The target is a minor capsid protein from Listeria, or possibly one domain of it.

Target sequence: MSLDFQDMLMNEVDTLKLAYPIRAGALDVEDSIALNSIAGGKTIKSYYDGTEQKALNYEFSIKTKDQKKAIDSLNAISLHLEAAKHLPSGNSSYDFDGIKTTNESFFVGEDEKGFFFFRLIIQATITVY

The starting design is a helical minibinder of 63 residues: DSIEEKLERLIEKYVNMPNGFPKFLEAAEDVLAEFGIDPEEGAKTLRKYGKKFRELRRELNAQ

Computed backbone of the complex, before any changes:
């Protein structure tokens, strides 16, 4: 059984019906939102039976010519995920403990074609068994 | 009280709590340590009662 948390996280955000569909990996050539696992995750605690509580870091990136849509989309993600009480595994690989926002949405830059880039960083705490 | 009785009471205590599973595991390890059971010896017991915890929680959530 592989850990399916990233897939479940992406599905949960997809229910928000944001301005752009969410994708894993690279941003598109056009307006898009992407989810990536990022560095800085850790095992918080290990138990005798091999169960581990983990903190995992994820980045939401948005590329768009509309700064308001960027800010509104990332803020909607942050508010929803911070309030989430349930984000269950589809394959019984983990328990969901919670999500906090580590970095509120922030401006990263603008490219030569006028696309604006914003990011949001969250940390999920899960118990993997 | 036996280890088994204590562990079953811990399941009942935590099964409906937010973040109950890791809290159960931590308390269950304390019980095993109280009885002098080292981590290697206690691993099977903790796995058994961890599965019982998750099964009961699943049953309660299905109601």
């Amino acid at each position: 059984m592989s850990l399916d948390f990233q897939d479940m996280l992406m599905n949960e955000v997809d229910t928000l019906k944001l301005a752009y569909p969410i994708r894993a990996g690279a941003l598109d050539v056009e307006d898009s939102i992407a989810l990536n696992s990022i560095a800085g995750g850790k095992t918080i605690k290990s138990y005798y039976d091999g169960t581990e509580q983990k903190a995992l870091n994820y980045e939401f990136s948005i590329k768009t010519k509309d700064q308001k849509k960027a800010i509104d989309s990332l803020n909607a993600i942050s508010l929803h995920l911070e309030a989430a009480k349930h984000l269950p595994s589809g394959n019984s690989s983990y328990d969901f403990d919670g999500i906090k926002t580590t970095n509120e949405s922030f401006f990263v830059g603008e490219d030569e074609k006028g696309f604006f880039f914003f990011r949001l960083i969250i940390q999920a705490t899960i118990t993997v068994y | 009280d036996s280890i088994e009785e204590k562990l079953e009471r811990l399941i009942e205590k935590y099964v409906n709590m937010p973040n109950g599973f890791p809290k159960f595991l931590e308390a269950a390890e304390d019980v095993l340590a109280e009885f002098g059971i080292d981590p290697e010896e206690g691993a099977k017991t903790l796995r058994k009662y961890g599965k019982k915890f998750r099964e009961l929680r699943r049953e309660l959530n299905a109601q």

The site on the target has two main parts. One is a stretch of strand and loop carrying Tyr47, Tyr48, Asp49 and Thr51, which the binder meets with Leu25, Glu29 and Leu32 from helix 2 and Pro39, Leu46 and Arg47 from helix 3. The other comprises target Asp95, Asp97, Thr127 and Tyr129, met by binder Asn19, Phe21, Arg54 and Arg57.

All structures and effects on binding here are computed from structure predictions, not measured. Mutations are always in the binder, and each variant is compared with its parent, the best design so far.

When it comes to Pro39→Asn, predicted binding gets much worse. The proline, at the start of helix 3, rests against target Tyr48. Asparagine finds no lasting contact, and binder Leu32 loses Tyr48 as well. A polar amide seems a poor substitute for a compact nonpolar ring beside this tyrosine.

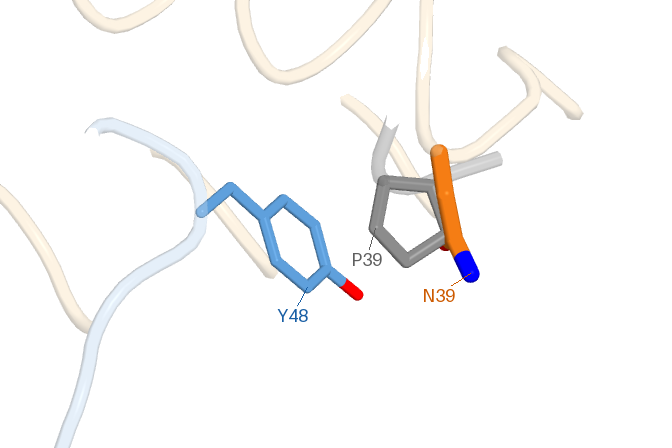
Pro39→Asn beside target Tyr48, with the old side chain in gray, the new one in orange and the target residue in blue. Throughout, dashed lines are the polar contacts of just the one model drawn; the discussion ignores those that don't recur across predictions.

The modelled interface for Leu25→Asn + Arg47→Glu is likely worse than the parent's. Asn25 keeps target Tyr47 but loses Thr51, and Glu47 lies against target Tyr48 instead of Asp49. The binder shifts: its Phe21 picks up target Tyr47, Asp49 and Thr51, while its Glu29 loses both tyrosines. Lost hydrophobic surface or repulsion from Asp49 could be responsible, but the pair does not separate them.

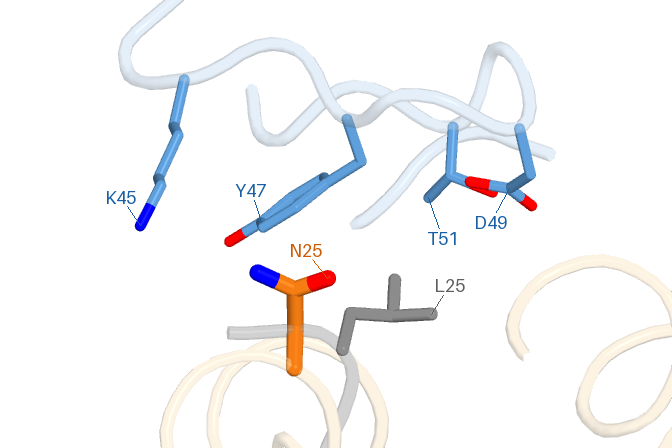
Leu25→Asn with target Lys45, Tyr47, Asp49 and Thr51.

Predicted affinity following Glu29→Tyr + Arg57→His decreases sharply from the parent's. Glu29 lies against target Tyr47 and Tyr48 and hydrogen bonds to the Tyr48 backbone, while Arg57 forms a salt bridge with target Asp95. With both polar links altered, the binder cannot be placed reliably.

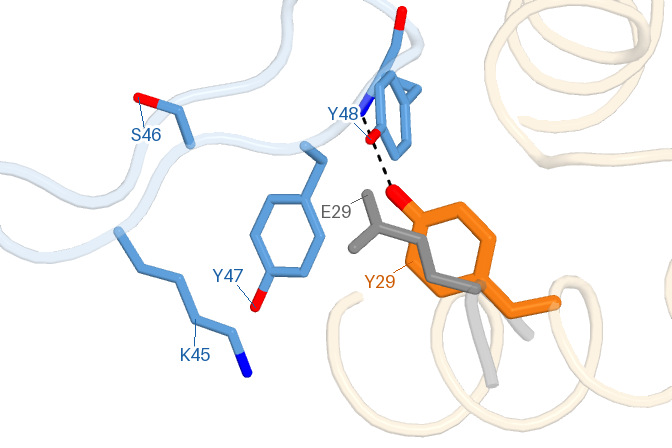
Glu29→Tyr with target Lys45, Ser46, Tyr47 and Tyr48.

The computed interface after Pro39→Tyr + Arg57→Val is plausibly far less stable. A bulky ring replaces the proline at target Tyr48, and uncharged valine cannot form a salt bridge with target Asp95. No trustworthy arrangement emerges, and either mutation may contribute.

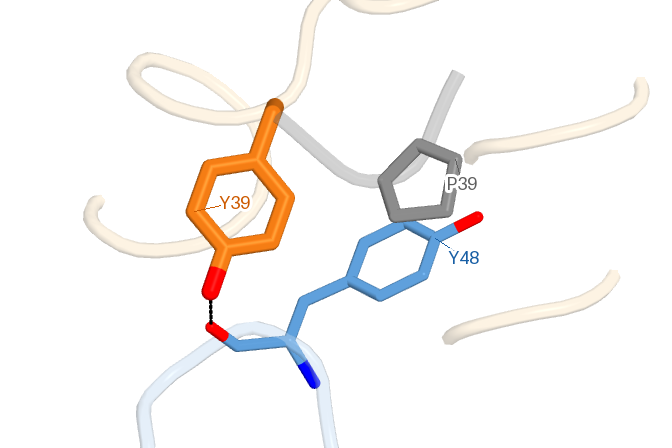
Pro39→Tyr beside target Tyr48.

Once Leu46→Asn is in the sequence, affinity is expected to be about unchanged. Leucine sits against target Tyr48 and Asp49, whereas asparagine only grazes Asp49. Giving up that packing costs little, which suggests this helix 3 position is a minor contributor. The parent keeps leucine.

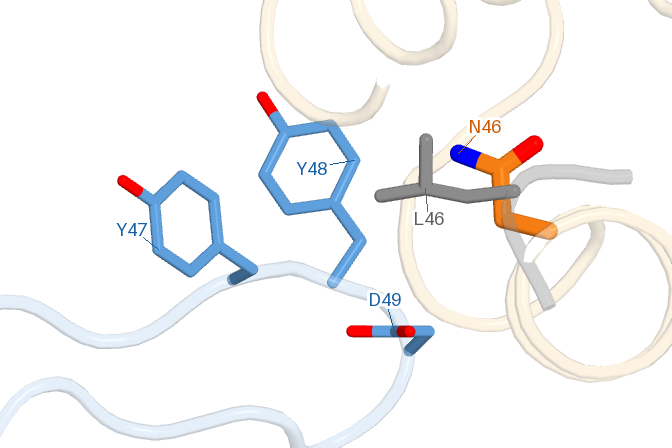
Leu46→Asn with target Tyr47, Tyr48 and Asp49.

Now, when it comes to Arg57→His alone, predicted binding gets much worse, and the binder has no dependable placement. Histidine is shorter than arginine and mostly neutral, so it probably cannot sustain the salt bridge to target Asp95. This mutation is enough to account for the earlier result with Glu29→Tyr, leaving that tyrosine's own effect unknown.

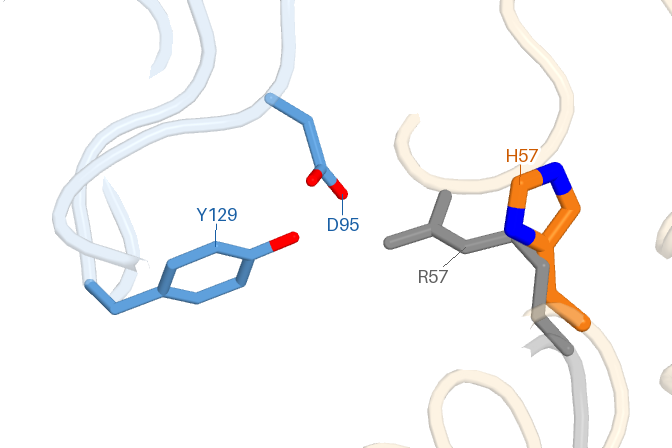
Arg57→His with target Asp95 and Tyr129.

The modelled interface for Leu46→Thr + Arg57→His is likely far worse than the parent's. The complex is too uncertain to show whether threonine keeps the leucine's contacts with target Tyr48 and Asp49. Since His57 is damaging alone, the result shows only that Thr46 does not rescue it.

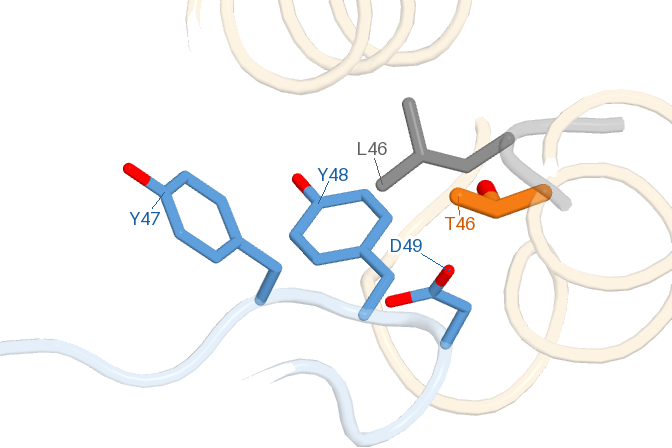
Leu46→Thr with target Tyr47, Tyr48 and Asp49.

Computed affinity following Pro39→Ile decreases relative to the parent. Isoleucine makes no persistent contact where proline met target Tyr48, and binder Leu32 again loses that ring. Hydrophobicity alone appears insufficient, so proline's shape or its restraint on the start of the helix may matter.

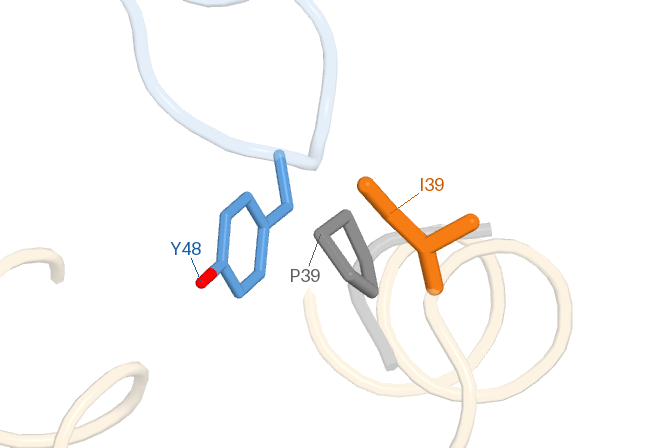
Pro39→Ile beside target Tyr48.

The predicted interface after Pro39→Phe is plausibly less stable. Phenylalanine does reach target Tyr48, yet binder Leu32 still loses its contact there. Proline may be better at letting both binder helices share the tyrosine.

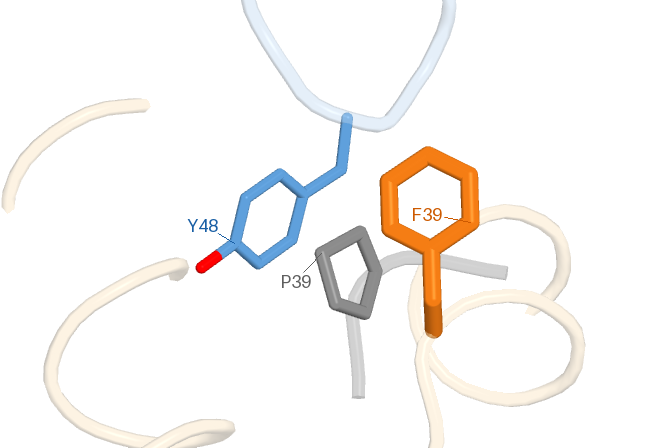
Pro39→Phe beside target Tyr48.

Once Glu29→Lys + Leu32→Ile are in the sequence, affinity is predicted to be much lower. Both helix 2 positions contact target Tyr48 in the parent, and the variant cannot be positioned with confidence. The charge reversal may disrupt the backbone hydrogen bond, and isoleucine's branching may disturb packing, but neither effect is isolated.

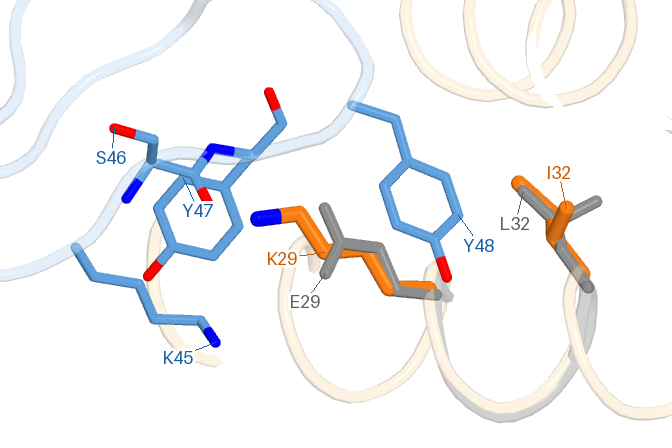
Glu29→Lys + Leu32→Ile laid onto the parent's pose, with target Lys45, Ser46, Tyr47 and Tyr48.

When it comes to Glu29→Met, modelled binding gets much worse, with no reliable geometry for the complex. Methionine is long enough in principle to lie along target Tyr47 and Tyr48, but it lacks the carboxylate. That points to the hydrogen bond with the Tyr48 backbone as an important part of what glutamate provides.

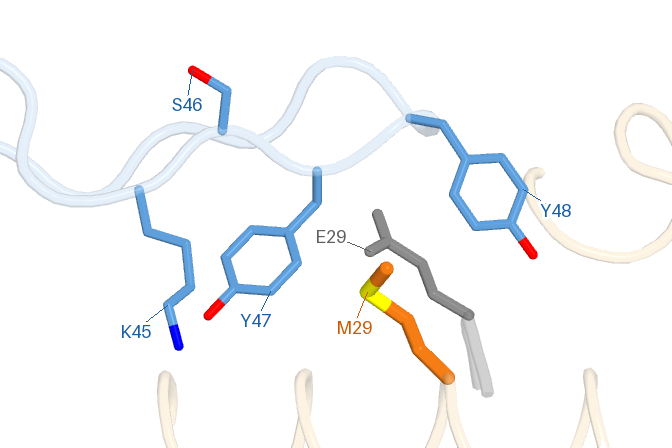
Glu29→Met with target Lys45, Ser46, Tyr47 and Tyr48.

The computed interface for Phe21→Ile is likely far worse than the parent's. Phenylalanine, early in helix 2, rests on target Thr127 and Tyr129. Isoleucine keeps Thr127 but exchanges Tyr129 for Asp95. Its branching close to the backbone may fit poorly here, though the contacts hardly explain so large a drop.

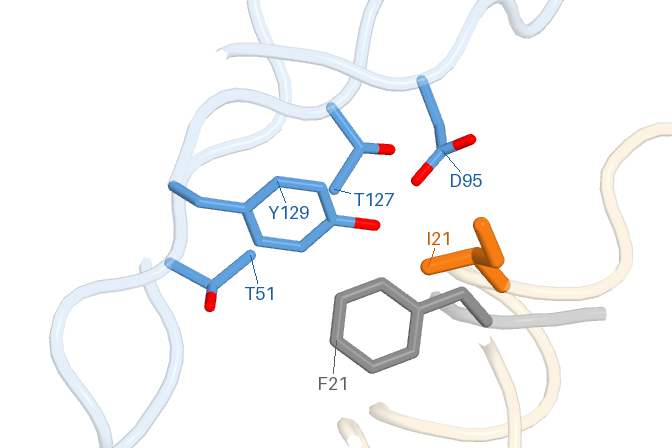
Phe21→Ile with target Thr51, Asp95, Thr127 and Tyr129.

Predicted affinity following Phe21→Leu + Arg57→Lys increases over the parent's. Leucine keeps target Thr127 and Tyr129 and adds Asp95, while lysine preserves the salt bridge to Asp95. Leucine branches farther from the backbone than isoleucine and may settle more easily, and lysine, unlike histidine, stays positively charged. Neither mutation can be credited alone, and both are carried into the new parent.

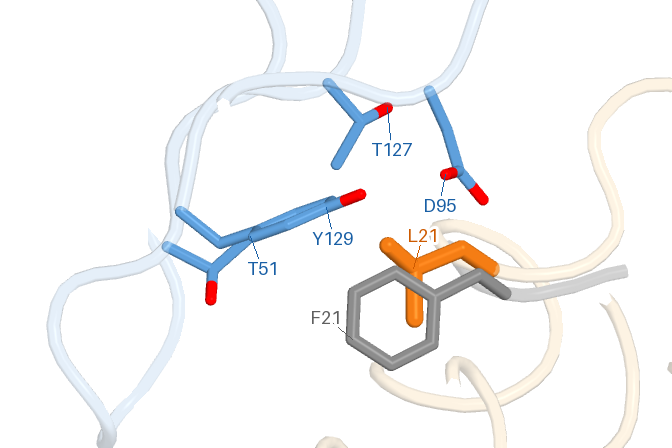
Phe21→Leu with target Thr51, Asp95, Thr127 and Tyr129.

The modelled interface after Pro39→Arg + Leu46→Gln is plausibly less stable. Glutamine stays against target Asp49 and trades the leucine's packing on Tyr48 for hydrogen bonds to the backbone of both residues. Binder Ala43 also gains Tyr48, but Arg39 has no consistent partner. Losing the proline may outweigh the added contacts.

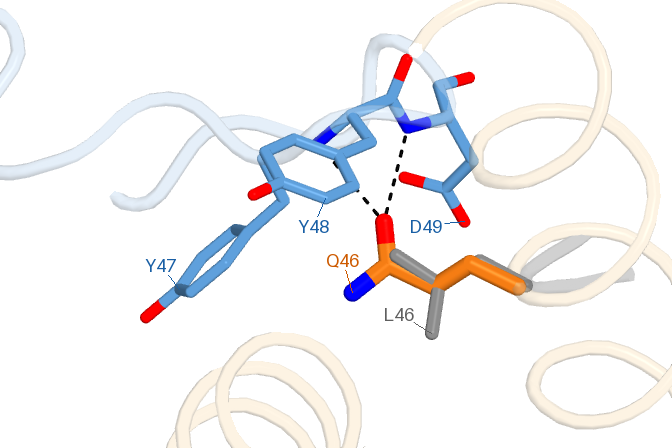
Leu46→Gln with target Tyr47, Tyr48 and Asp49.

Once Pro18→Thr is in the sequence, affinity is expected to be higher. This proline, in the loop before helix 2, has no regular contact with the target. Threonine hydrogen bonds to the backbone of target Lys85 and nestles against Lys85, Phe96 and Asp97. Binder Pro22 gains target Asp97 and binder Lys57 adds packing against Asp95, although Leu21 lets go of target Tyr129. A small residue offering both a hydroxyl and a methyl group seems well suited to this partly polar patch. Thr18 joins Leu21 and Lys57 in the parent.

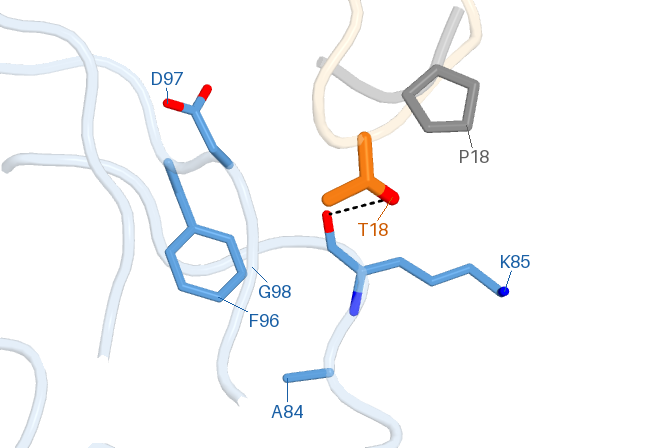
Pro18→Thr with target Ala84, Lys85, Phe96, Asp97 and Gly98.

Now, when it comes to Leu32→Phe, predicted binding gets worse. Both side chains touch target Tyr48, so the contacts do not explain the loss. The larger, stiffer ring may simply fit less well.

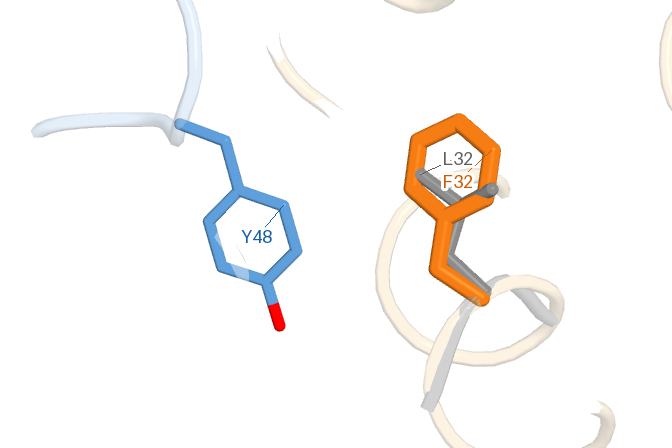
Leu32→Phe beside target Tyr48.

The computed interface for Pro39→Arg alone is likely worse than the parent's. Here arginine does lie against target Tyr48, as proline did. As with phenylalanine, reaching the tyrosine is not enough, which again suggests a role for proline's compact, rigid shape.

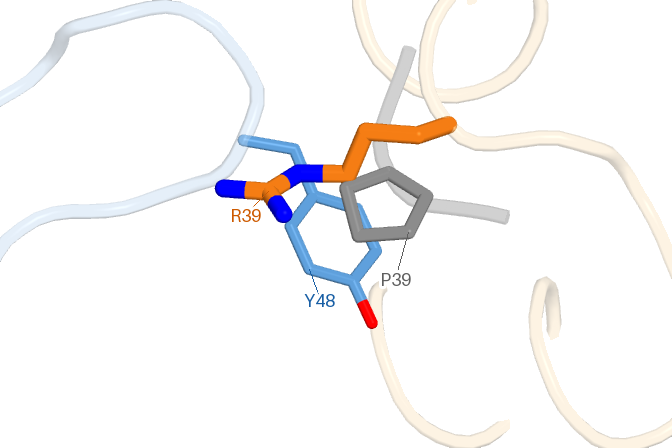
Pro39→Arg beside target Tyr48.

Modelled affinity following Ala33→Leu decreases from the parent's. The helix 2 alanine only brushes target Tyr48, and leucine makes no stable contact. Binder Pro39 also loses target Tyr48, and binder Arg47 loses target Asp49. The extra bulk may nudge helix 3 away from the target loop.

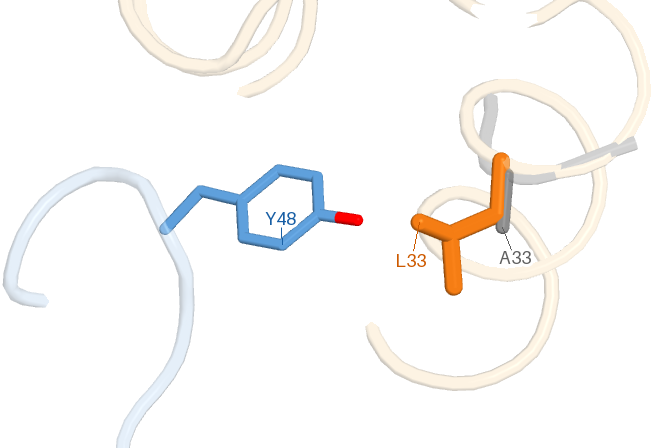
Ala33→Leu beside target Tyr48.

The predicted interface after Asn19→Gly + Glu59→Arg is plausibly far less stable. The loop asparagine rests on target Asp97, whereas glycine only skims Phe96 and Asp97. Position 59, in helix 3, has no sustained target contact in either form. New contacts from binder Leu21 to target Tyr129 and binder Pro22 to target Tyr47 do not compensate. Glycine may loosen the loop carrying Thr18, but an indirect effect of the charge reversal cannot be excluded.

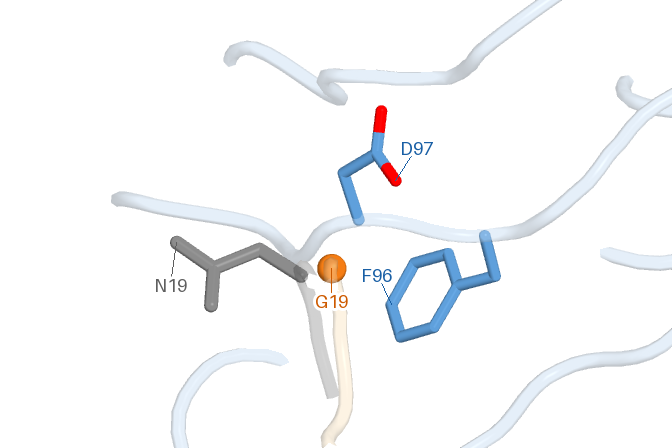
Asn19→Gly with target Phe96 and Asp97.

The best design overall carries Pro18→Thr + Phe21→Leu + Arg57→Lys. Its interface is modelled with confidence, and it is predicted to bind far better than the starting design.

Final sequence: DSIEEKLERLIEKYVNMTNGLPKFLEAAEDVLAEFGIDPEEGAKTLRKYGKKFRELKRELNAQ

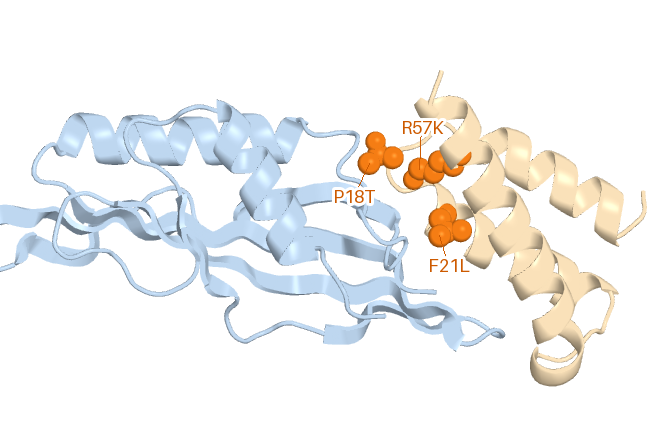
The whole final complex, with the target in pale blue, the binder in pale orange and the side chains that differ from the start as orange spheres.

The predictions favor a binder that surrounds target Tyr48 with closely fitting side chains: glutamate at binder position 29 to hydrogen bond with its backbone, leucine at 32, proline at 39 and a small residue such as alanine at 33. Nearby, binder Leu25 covers target Tyr47 and Thr51, and binder Arg47 meets target Asp49, though their separate importance is unresolved. Binder position 46 tolerates asparagine. The final model also shows a backbone hydrogen bond from binder Pro22 to target Tyr47 and a salt bridge from binder Glu26 to target Lys45, neither tested by mutation.

Across the site, the predictions favor a long, positively charged side chain at binder position 57 for target Asp95, with Lys57 and Leu21 the best pairing tried. They also favor small polar residues in the binder loop, with Thr18 reaching the backbone of target Lys85 and Asn19 lying against target Asp97. They disfavor replacing Pro39 or Glu29, removing the charge at 57, placing isoleucine at 21 and adding bulk at 32 or 33. Glycine at 19 is also suspect, although it appears only as part of a pair.